# Fitting a minibinder to a MarR-type protein

How can a small helical protein grip a surface where acidic side chains lie among aromatic and aliphatic ones? Covering nonpolar groups is favorable, but stripping water from charged groups has a cost. This site on an HTH MarR-type domain-containing protein from Bacillales poses that problem for an 80-residue minibinder.

Target sequence: MNDTRKQQVIEMYRQIDELDLLFTKYFTELNEFELSYQQEQMLLLFKRQDTWTTTEIATKMNISKSAVSQVLKVLEQREFVQKEKNPDNLRESFIRLGPIGMAYSKQIDAIEERLAEEMFSVLEDDEMTMINRSLALMIKKFK

Starting binder: MVYLMLFFSLMDLVYRLSELNGEDYELTPEQLKEVMNVIQNLTRKQFAEFKKRVLEEVGGKDYTSDDVFEALIRIAKELL

The two are predicted to dock like this:
Amino acid sequence: MNDTRKQQVIEMYRQIDELDLLFTKYFTELNEFELSYQQEQMLLLFKRQDTWTTTEIATKMNISKSAVSQVLKVLEQREFVQKEKNPDNLRESFIRLGPIGMAYSKQIDAIEERLAEEMFSVLEDDEMTMINRSLALMIKKFK
Amino acid sequence: MVYLMLFFSLMDLVYRLSELNGEDYELTPEQLKEVMNVIQNLTRKQFAEFKKRVLEEVGGKDYTSDDVFEALIRIAKELL
Repeated sequence: MNDTRKQQVIEMYRQIDELDLLFTKYFTELNEFELSYQQEQMLLLFKRQDTWTTTEIATKMNISKSAVSQVLKVLEQREFVQKEKNPDNLRESFIRLGPIGMAYSKQIDAIEERLAEEMFSVLEDDEMTMINRSLALMIKKFK
Repeated sequence: MVYLMLFFSLMDLVYRLSELNGEDYELTPEQLKEVMNVIQNLTRKQFAEFKKRVLEEVGGKDYTSDDVFEALIRIAKELL
């Protein structure tokens, strides 16, 4: 990687951290949930799909089923998730959001809406397209 | 996405320490993985405090890259 590209990557890290600091004002109410980054990562899966098995979560997050079970135990105790009977496989329950998990999900939805309106709206359509295209190129390389 | 943003925030912290101390700190891929495995267990509030404590301990001090790595691990564990 040449020196110019190294400086561009360093600037990108700085810009992303600056954005994260600015996002703090939008995420303040999430602090009351007292979730670790790993716990948040797992809960955000439920925005993609309403129910998950432990096997599906382990595959999606690329961690062991044992690690998933340990995190889910804590989340279940705190009512972020709940287990539901799987009539097609009695050995493996479905996992879905519990009452506190639904409150967290609603707050995420509200934050995403405000970010779209207040931060991403400053970007022109071609700038959004370029960002999405650049991300897709990086994703394709590592698939 | 949460993991990737956490990684970028860690990388920015390391570059800030390098700038403050006039050093070129570099952690190995194995050291970075170890730090990530620990800090992913912090809450957002704990991570903000983590960055503050790392800057207070390391900034303006004679640390090597390995010293920075050890400080990152220790401070993160103290906050868990």

Every complex here is modeled, so structures and binding outcomes alike are predictions, not measurements.

Initially, the binder's first helix runs past target Tyr13, Asp17 and Asp20, while binder Val2, Leu6, Arg44 and Phe47 surround target Tyr37. Each mutant is compared with the parent sequence, the best design so far. Residues belong to the binder unless marked as the target's.

## F8W, R44Y and F47N

What follows from redistributing aromatic rings across helices 1 and 3?

Prediction: The mutant is expected to be a far weaker binder. Previously, Phe8 touches target Met12, Tyr13 and Ile16, Arg44 pairs with target Asp20 and Glu40, and Phe47 meets target Tyr37. No reliable arrangement emerges afterward, and no single substitution can be blamed.

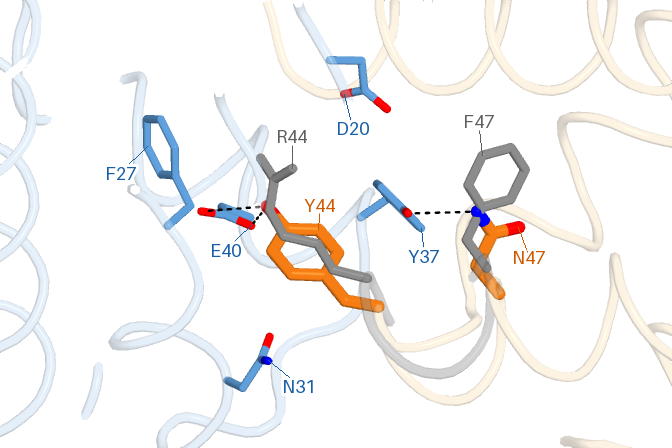
R44Y and F47N, with old side chains gray and new ones orange, near target Asp20, Tyr37 and Glu40 in blue. Dashes in these pictures mark polar contacts in a single prediction; a bond that most other predictions lack is treated as absent in the text.

## D12S and E19L

Does removing two acids from helix 1 matter?

Prediction: Predicted affinity is about unchanged, and the parent sequence stays. Ser12 replaces a like-charge encounter with target Asp17 by a hydrogen bond, but Leu19 loses the salt bridge to target Arg14. Ser9 releases target Asp17, and Lys51 switches from that acid to target Asp20. Gains and losses may cancel.

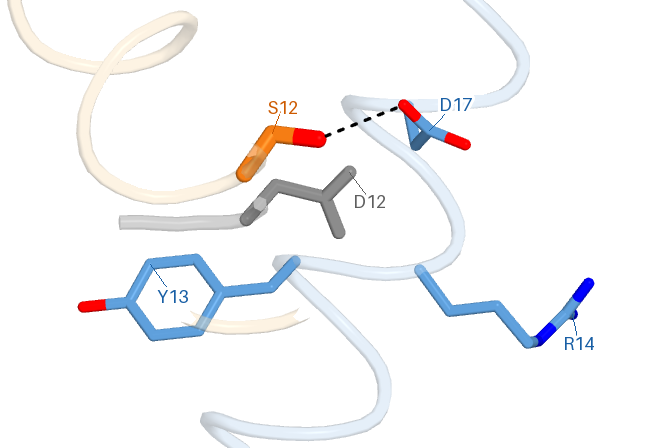
D12S beside target Tyr13, Arg14 and Asp17.

## N41K

What does lysine do at this helix 2 position?

Prediction: It is predicted to stabilize the complex and is carried forward. Both side chains only graze target Ser36 and Gln38, so local contacts offer no explanation, although Asp24 gains a salt bridge to target Lys6 elsewhere.

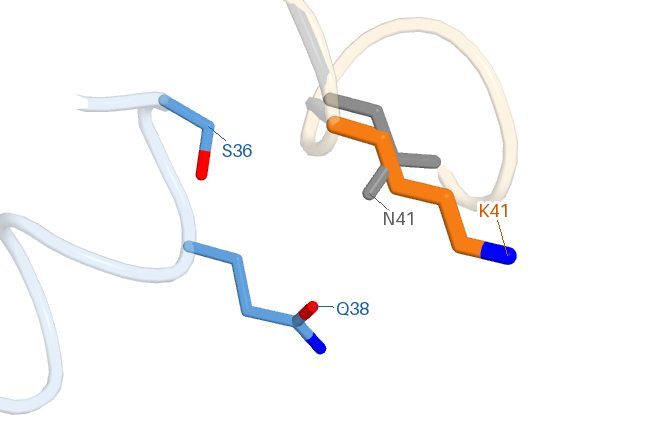
N41K near target Ser36 and Gln38.

## D12R

What if the charge facing target Asp17 is reversed?

Prediction: The predicted effect is negative, so Asp12 stays. Arg12 forms salt bridges with target Asp17 and Asp20, hydrogen-bonds to the former's backbone and touches target Leu21. However, Phe8, Tyr15 and Asp24 lose target Met12, Ile10 and Lys6, respectively, which may outweigh those gains.

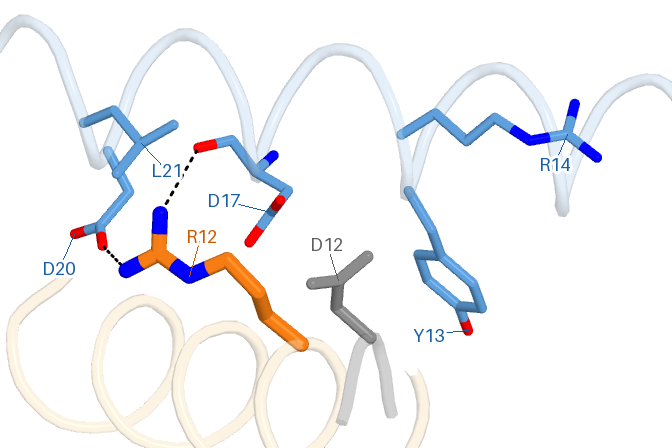
D12R among target Asp17, Asp20 and Leu21.

## D12R and Y15R

How does that substitution fare with another arginine one turn along?

Prediction: Predicted affinity is higher, and both enter the parent sequence. Arg12 again engages both acids, while position 15 trades contact with target Ile10 for a salt bridge to target Asp17. Packing shifts from target Met12 and Tyr13 toward target Phe27 and Leu44. Only Y15R distinguishes this mutant from the previous one, suggesting that it supports the arrangement Arg12 adopts.

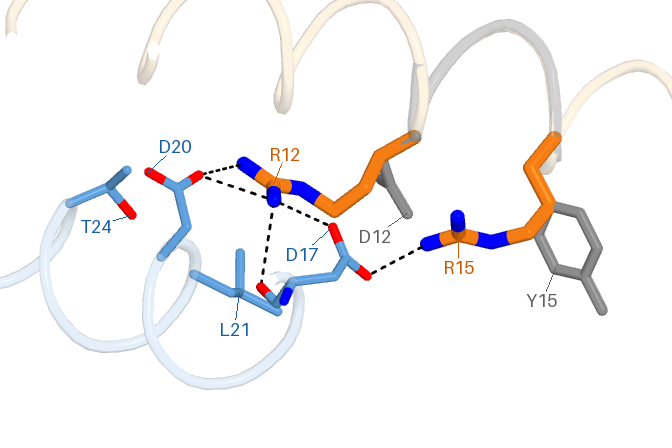
D12R and Y15R near target Asp17 and Asp20, with the old binder overlaid on the new pose.

## V2M and R15E

What comes of lengthening residue 2 and making residue 15 acidic?

Prediction: The pair is predicted to destabilize the complex and is dropped. Met2 keeps target Glu40 and Leu44 but loses target Tyr37. Glu15 pairs with target Arg14 in place of target Asp17. Either change could be responsible.

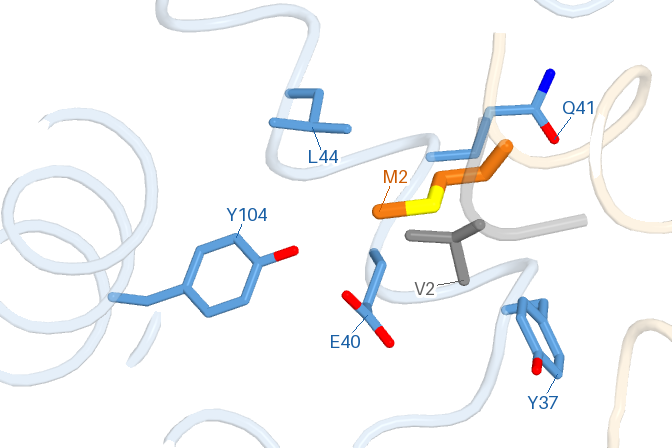
V2M beside target Tyr37, Glu40 and Leu44.

## R15Y and K41N

What happens when two starting residues return?

Prediction: Predicted affinity is much lower, so neither is kept. Tyr15 gives up the salt bridge to target Asp17 without finding a lasting partner, while position 41 remains peripheral. This is consistent with Arg12 needing Arg15, though Asn41 may contribute.

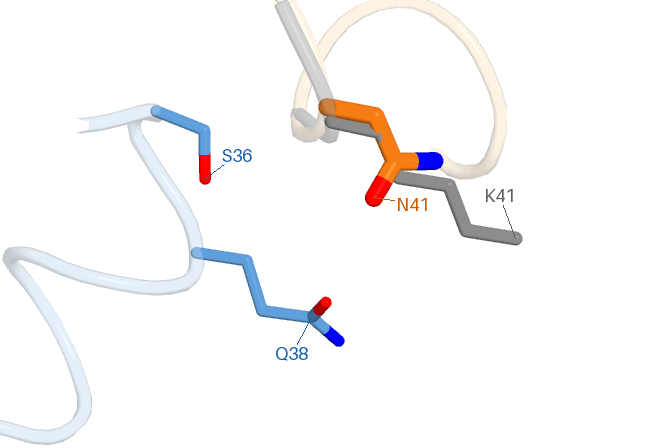
K41N near target Ser36 and Gln38.

## Y3L, M5I and K41T

How are three branched side chains received?

Prediction: They are predicted to be damaging and are set aside. Leu3 adds contact with target Tyr37, but Ile5 only skims the surface where Met5 rests against target Phe23, Thr24 and Phe27. Thr41 stays marginal, and Arg12 loses its hydrogen bond to the target backbone. Helix 1 may sit less snugly.

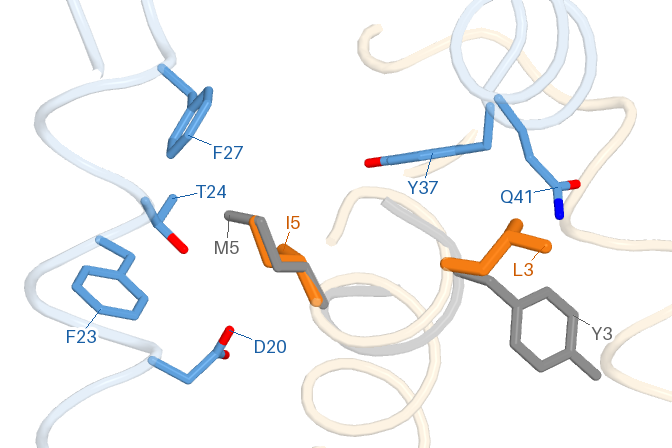
M5I and Y3L near target Thr24, Phe27, Tyr37 and Gln41.

## Q40N and R44S

What does shortening two polar side chains do?

Prediction: A weaker binder is expected, and the parent sequence stands. Asn40 preserves the backbone hydrogen bonds to target Tyr37 and Gln38. Ser44 hydrogen-bonds to target Asn31 but lacks arginine's contact with target Tyr37 and salt bridge to target Glu40, plausibly the main cost.

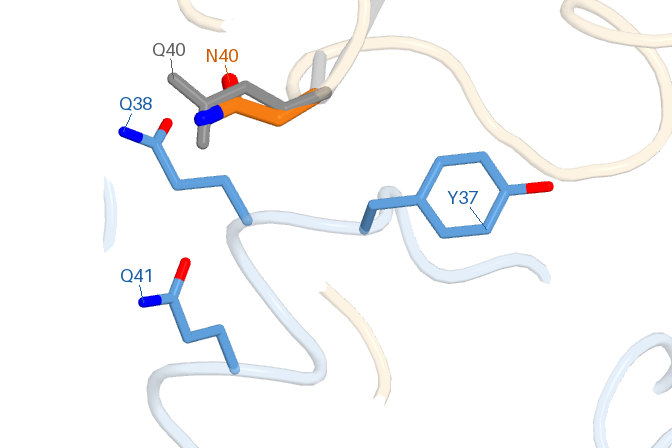
Q40N beside target Tyr37, Gln38 and Gln41.

## Y3H, F8Y and R44M

What if two rings change and residue 44 becomes neutral?

Prediction: The predicted effect is strongly negative, and the mutant is discarded. The original residues touch target Gln41, Ile16 and Glu40, respectively, among others. The mutant has no dependable modeled placement, so its contacts cannot explain the result.

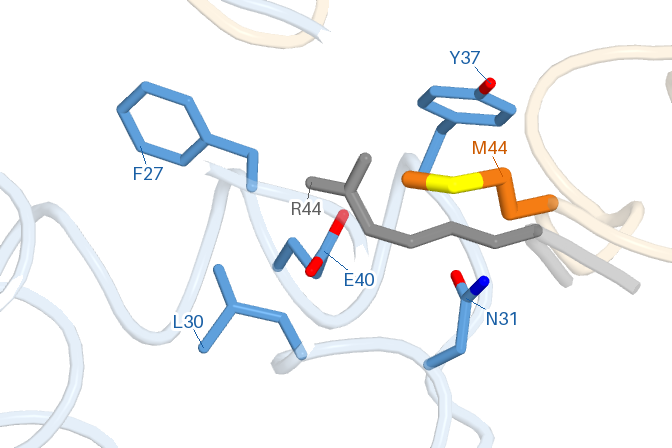
R44M near target Asn31, Tyr37 and Glu40.

## F8Y and R12Q

How do neutral polar groups fare opposite the target's acids?

Prediction: They are predicted to destabilize the complex greatly and are not retained. Tyr8 loses phenylalanine's packing against target Ile16. Gln12 still touches target Leu21 but forfeits both salt bridges and the backbone hydrogen bond. Lost packing and lost charge pairing may both matter.

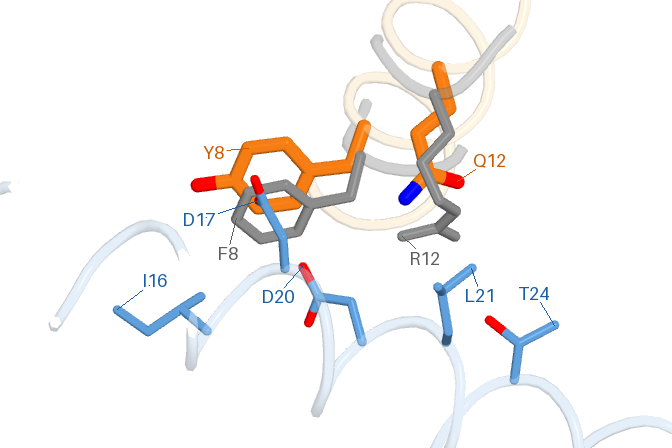
R12Q and F8Y facing target Ile16, Asp17, Asp20 and Leu21.

## K41G and Y63F

What follows from removing a lysine side chain and a loop hydroxyl?

Prediction: Both are predicted to be tolerated, with no clear gain, so the parent sequence stays. Gly41 only brushes target Ser36, and neither ring at position 63 holds a lasting contact. Lysine itself seems dispensable at position 41.

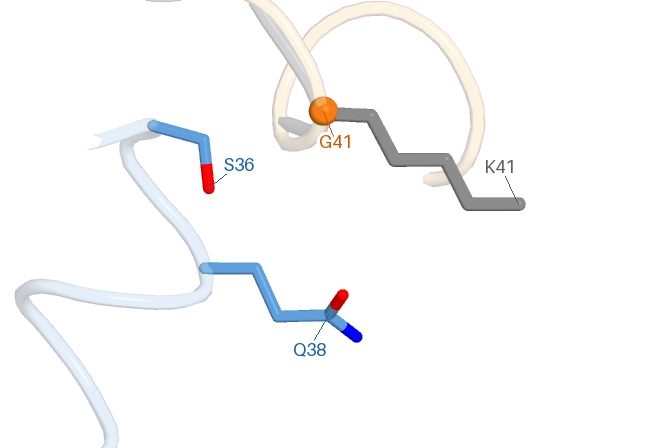
K41G near target Ser36 and Gln38.

## T43W and R44N

What about a bulkier loop residue beside a shorter helix 3 residue?

Prediction: A far weaker binder is expected, and neither is kept. Thr43 originally touches target Leu35, and Arg44 pairs with target Glu40. No trustworthy arrangement is found for the mutant, so crowding and lost charge pairing remain conjectures.

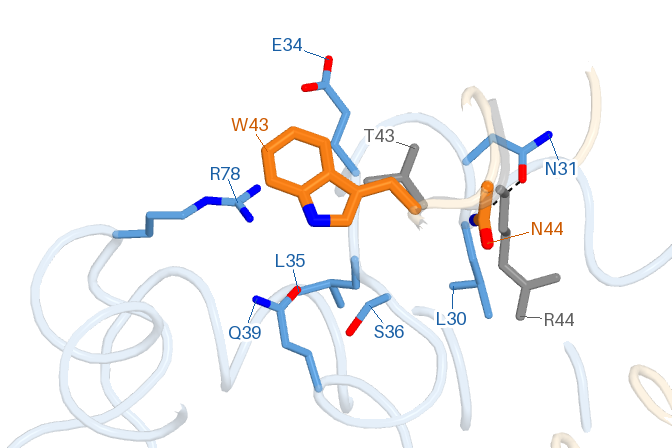
R44N and T43W near target Asn31, Glu34 and Leu35.

## M11R and Q40M

What results when helix 1 gains a charge and helix 2 a methionine?

Prediction: The pair is predicted to be advantageous and joins the parent sequence. Met40 keeps the backbone hydrogen bonds and extends packing beyond target Gln38 to target Tyr37 and Gln41. Position 11 has no persistent contact before or after, making Met40 the likelier, though unproven, contributor.

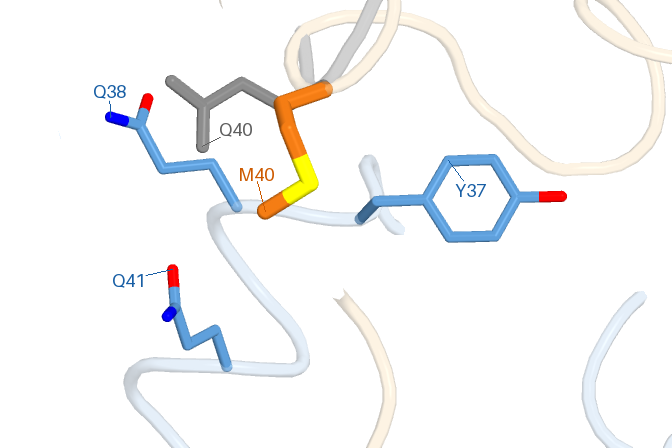
Q40M beside target Tyr37, Gln38 and Gln41.

## M5H, F8M and K41E

How do a polar ring, a flexible chain and a charge reversal combine?

Prediction: The predicted effect is positive, and all three are carried forward. His5 exchanges methionine's packing for a hydrogen bond to target Asp20, perhaps helping satisfy that acid. Met8 retains contact with target Ile16, Asp17 and Asp20, while Glu41 stays peripheral. Val2 also gains target Gln41, and Lys45 gains target Asn31. Individual contributions are unresolved.

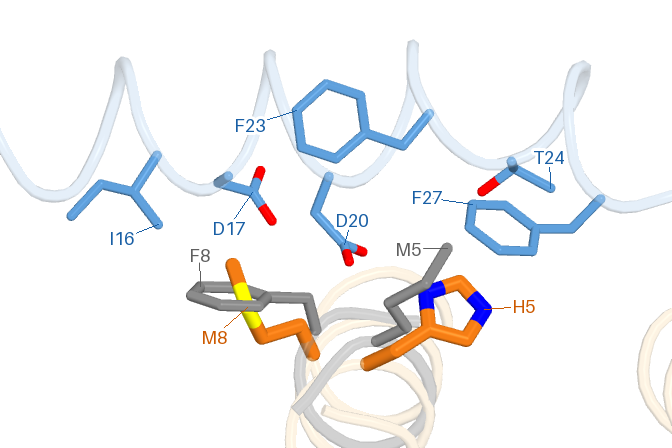
M5H and F8M near target Ile16, Asp20 and Phe27.

## H5R, M8K and L42Y

What do two more positive charges and a loop tyrosine bring?

Prediction: Predicted affinity is far lower, and the mutant is dropped. In the parent sequence, His5 bonds to target Asp20, Met8 covers target Ile16, and the Leu42 backbone bonds to target Tyr37. No credible complex emerges afterward, suggesting that added positive charge is no guarantee of fit.

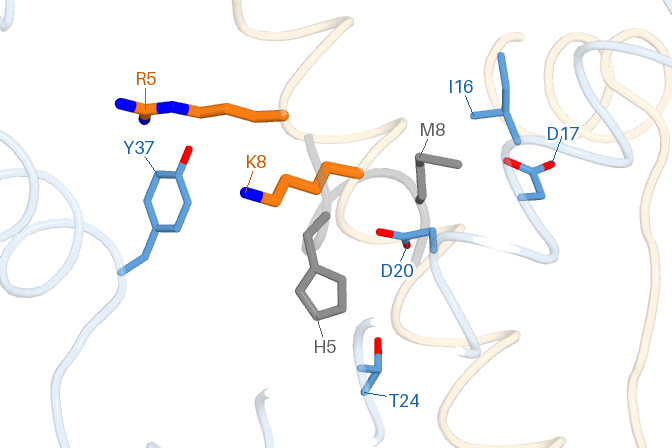
M8K and H5R near target Ile16, Asp17 and Asp20.

## R12L and K45R

What if arginine leaves position 12 and appears at 45?

Prediction: The combination is predicted to be severely damaging and is rejected. Leu12 touches target Asp17 but cannot form arginine's polar bonds, and Met8 loses that same residue. Arg45 gains a salt bridge to target Glu34 and a hydrogen bond to the backbone of target Asn31, apparently too little to compensate.

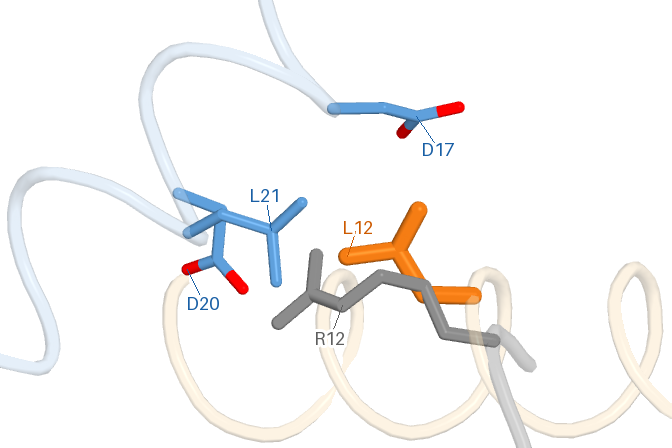
R12L facing target Asp17, Asp20 and Leu21.

## What this target asks of a binder

The best design carries M5H, F8M, M11R, D12R, Y15R, Q40M and N41E. Its interface is modeled confidently, and it is expected to be a far stronger binder than the start.

Final binder: MVYLHLFMSLRRLVRRLSELNGEDYELTPEQLKEVMNVIMELTRKQFAEFKKRVLEEVGGKDYTSDDVFEALIRIAKELL

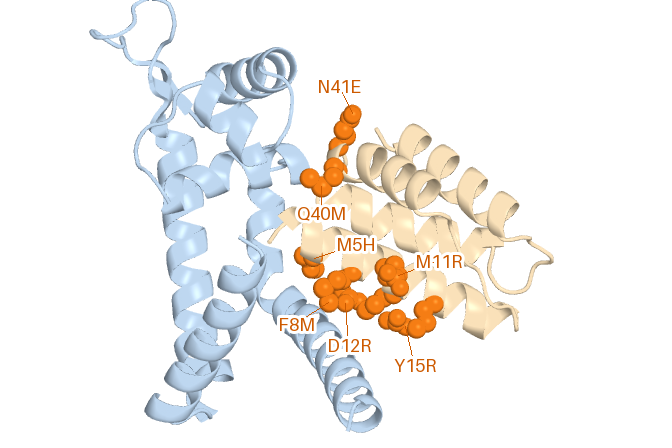
The final complex, with the target pale blue, the binder pale orange and side chains that differ from the start as orange spheres.

The predictions favor arginines at positions 12 and 15 together, facing the patch formed by target Asp17 and Asp20. Nearby, they favor a hydrogen-bonding histidine at 5 combined with a nonpolar methionine at 8.

Around target Tyr37, the preferred design packs Val2, Leu6, Met40 and Phe47, makes backbone hydrogen bonds through positions 40 and 42, and reaches target Glu40 with Arg44. Position 41 shows no consistent charge preference.

The predictions disfavor Arg12 without Arg15 and, once that pair is present, neutral residues at 12. Every mutant replacing Arg44, or placing tryptophan, tyrosine or lysine at 8, also has lower predicted affinity, although each carries other substitutions. Overall, they favor positive charges that reach specific target acids while the neighboring nonpolar packing stays intact.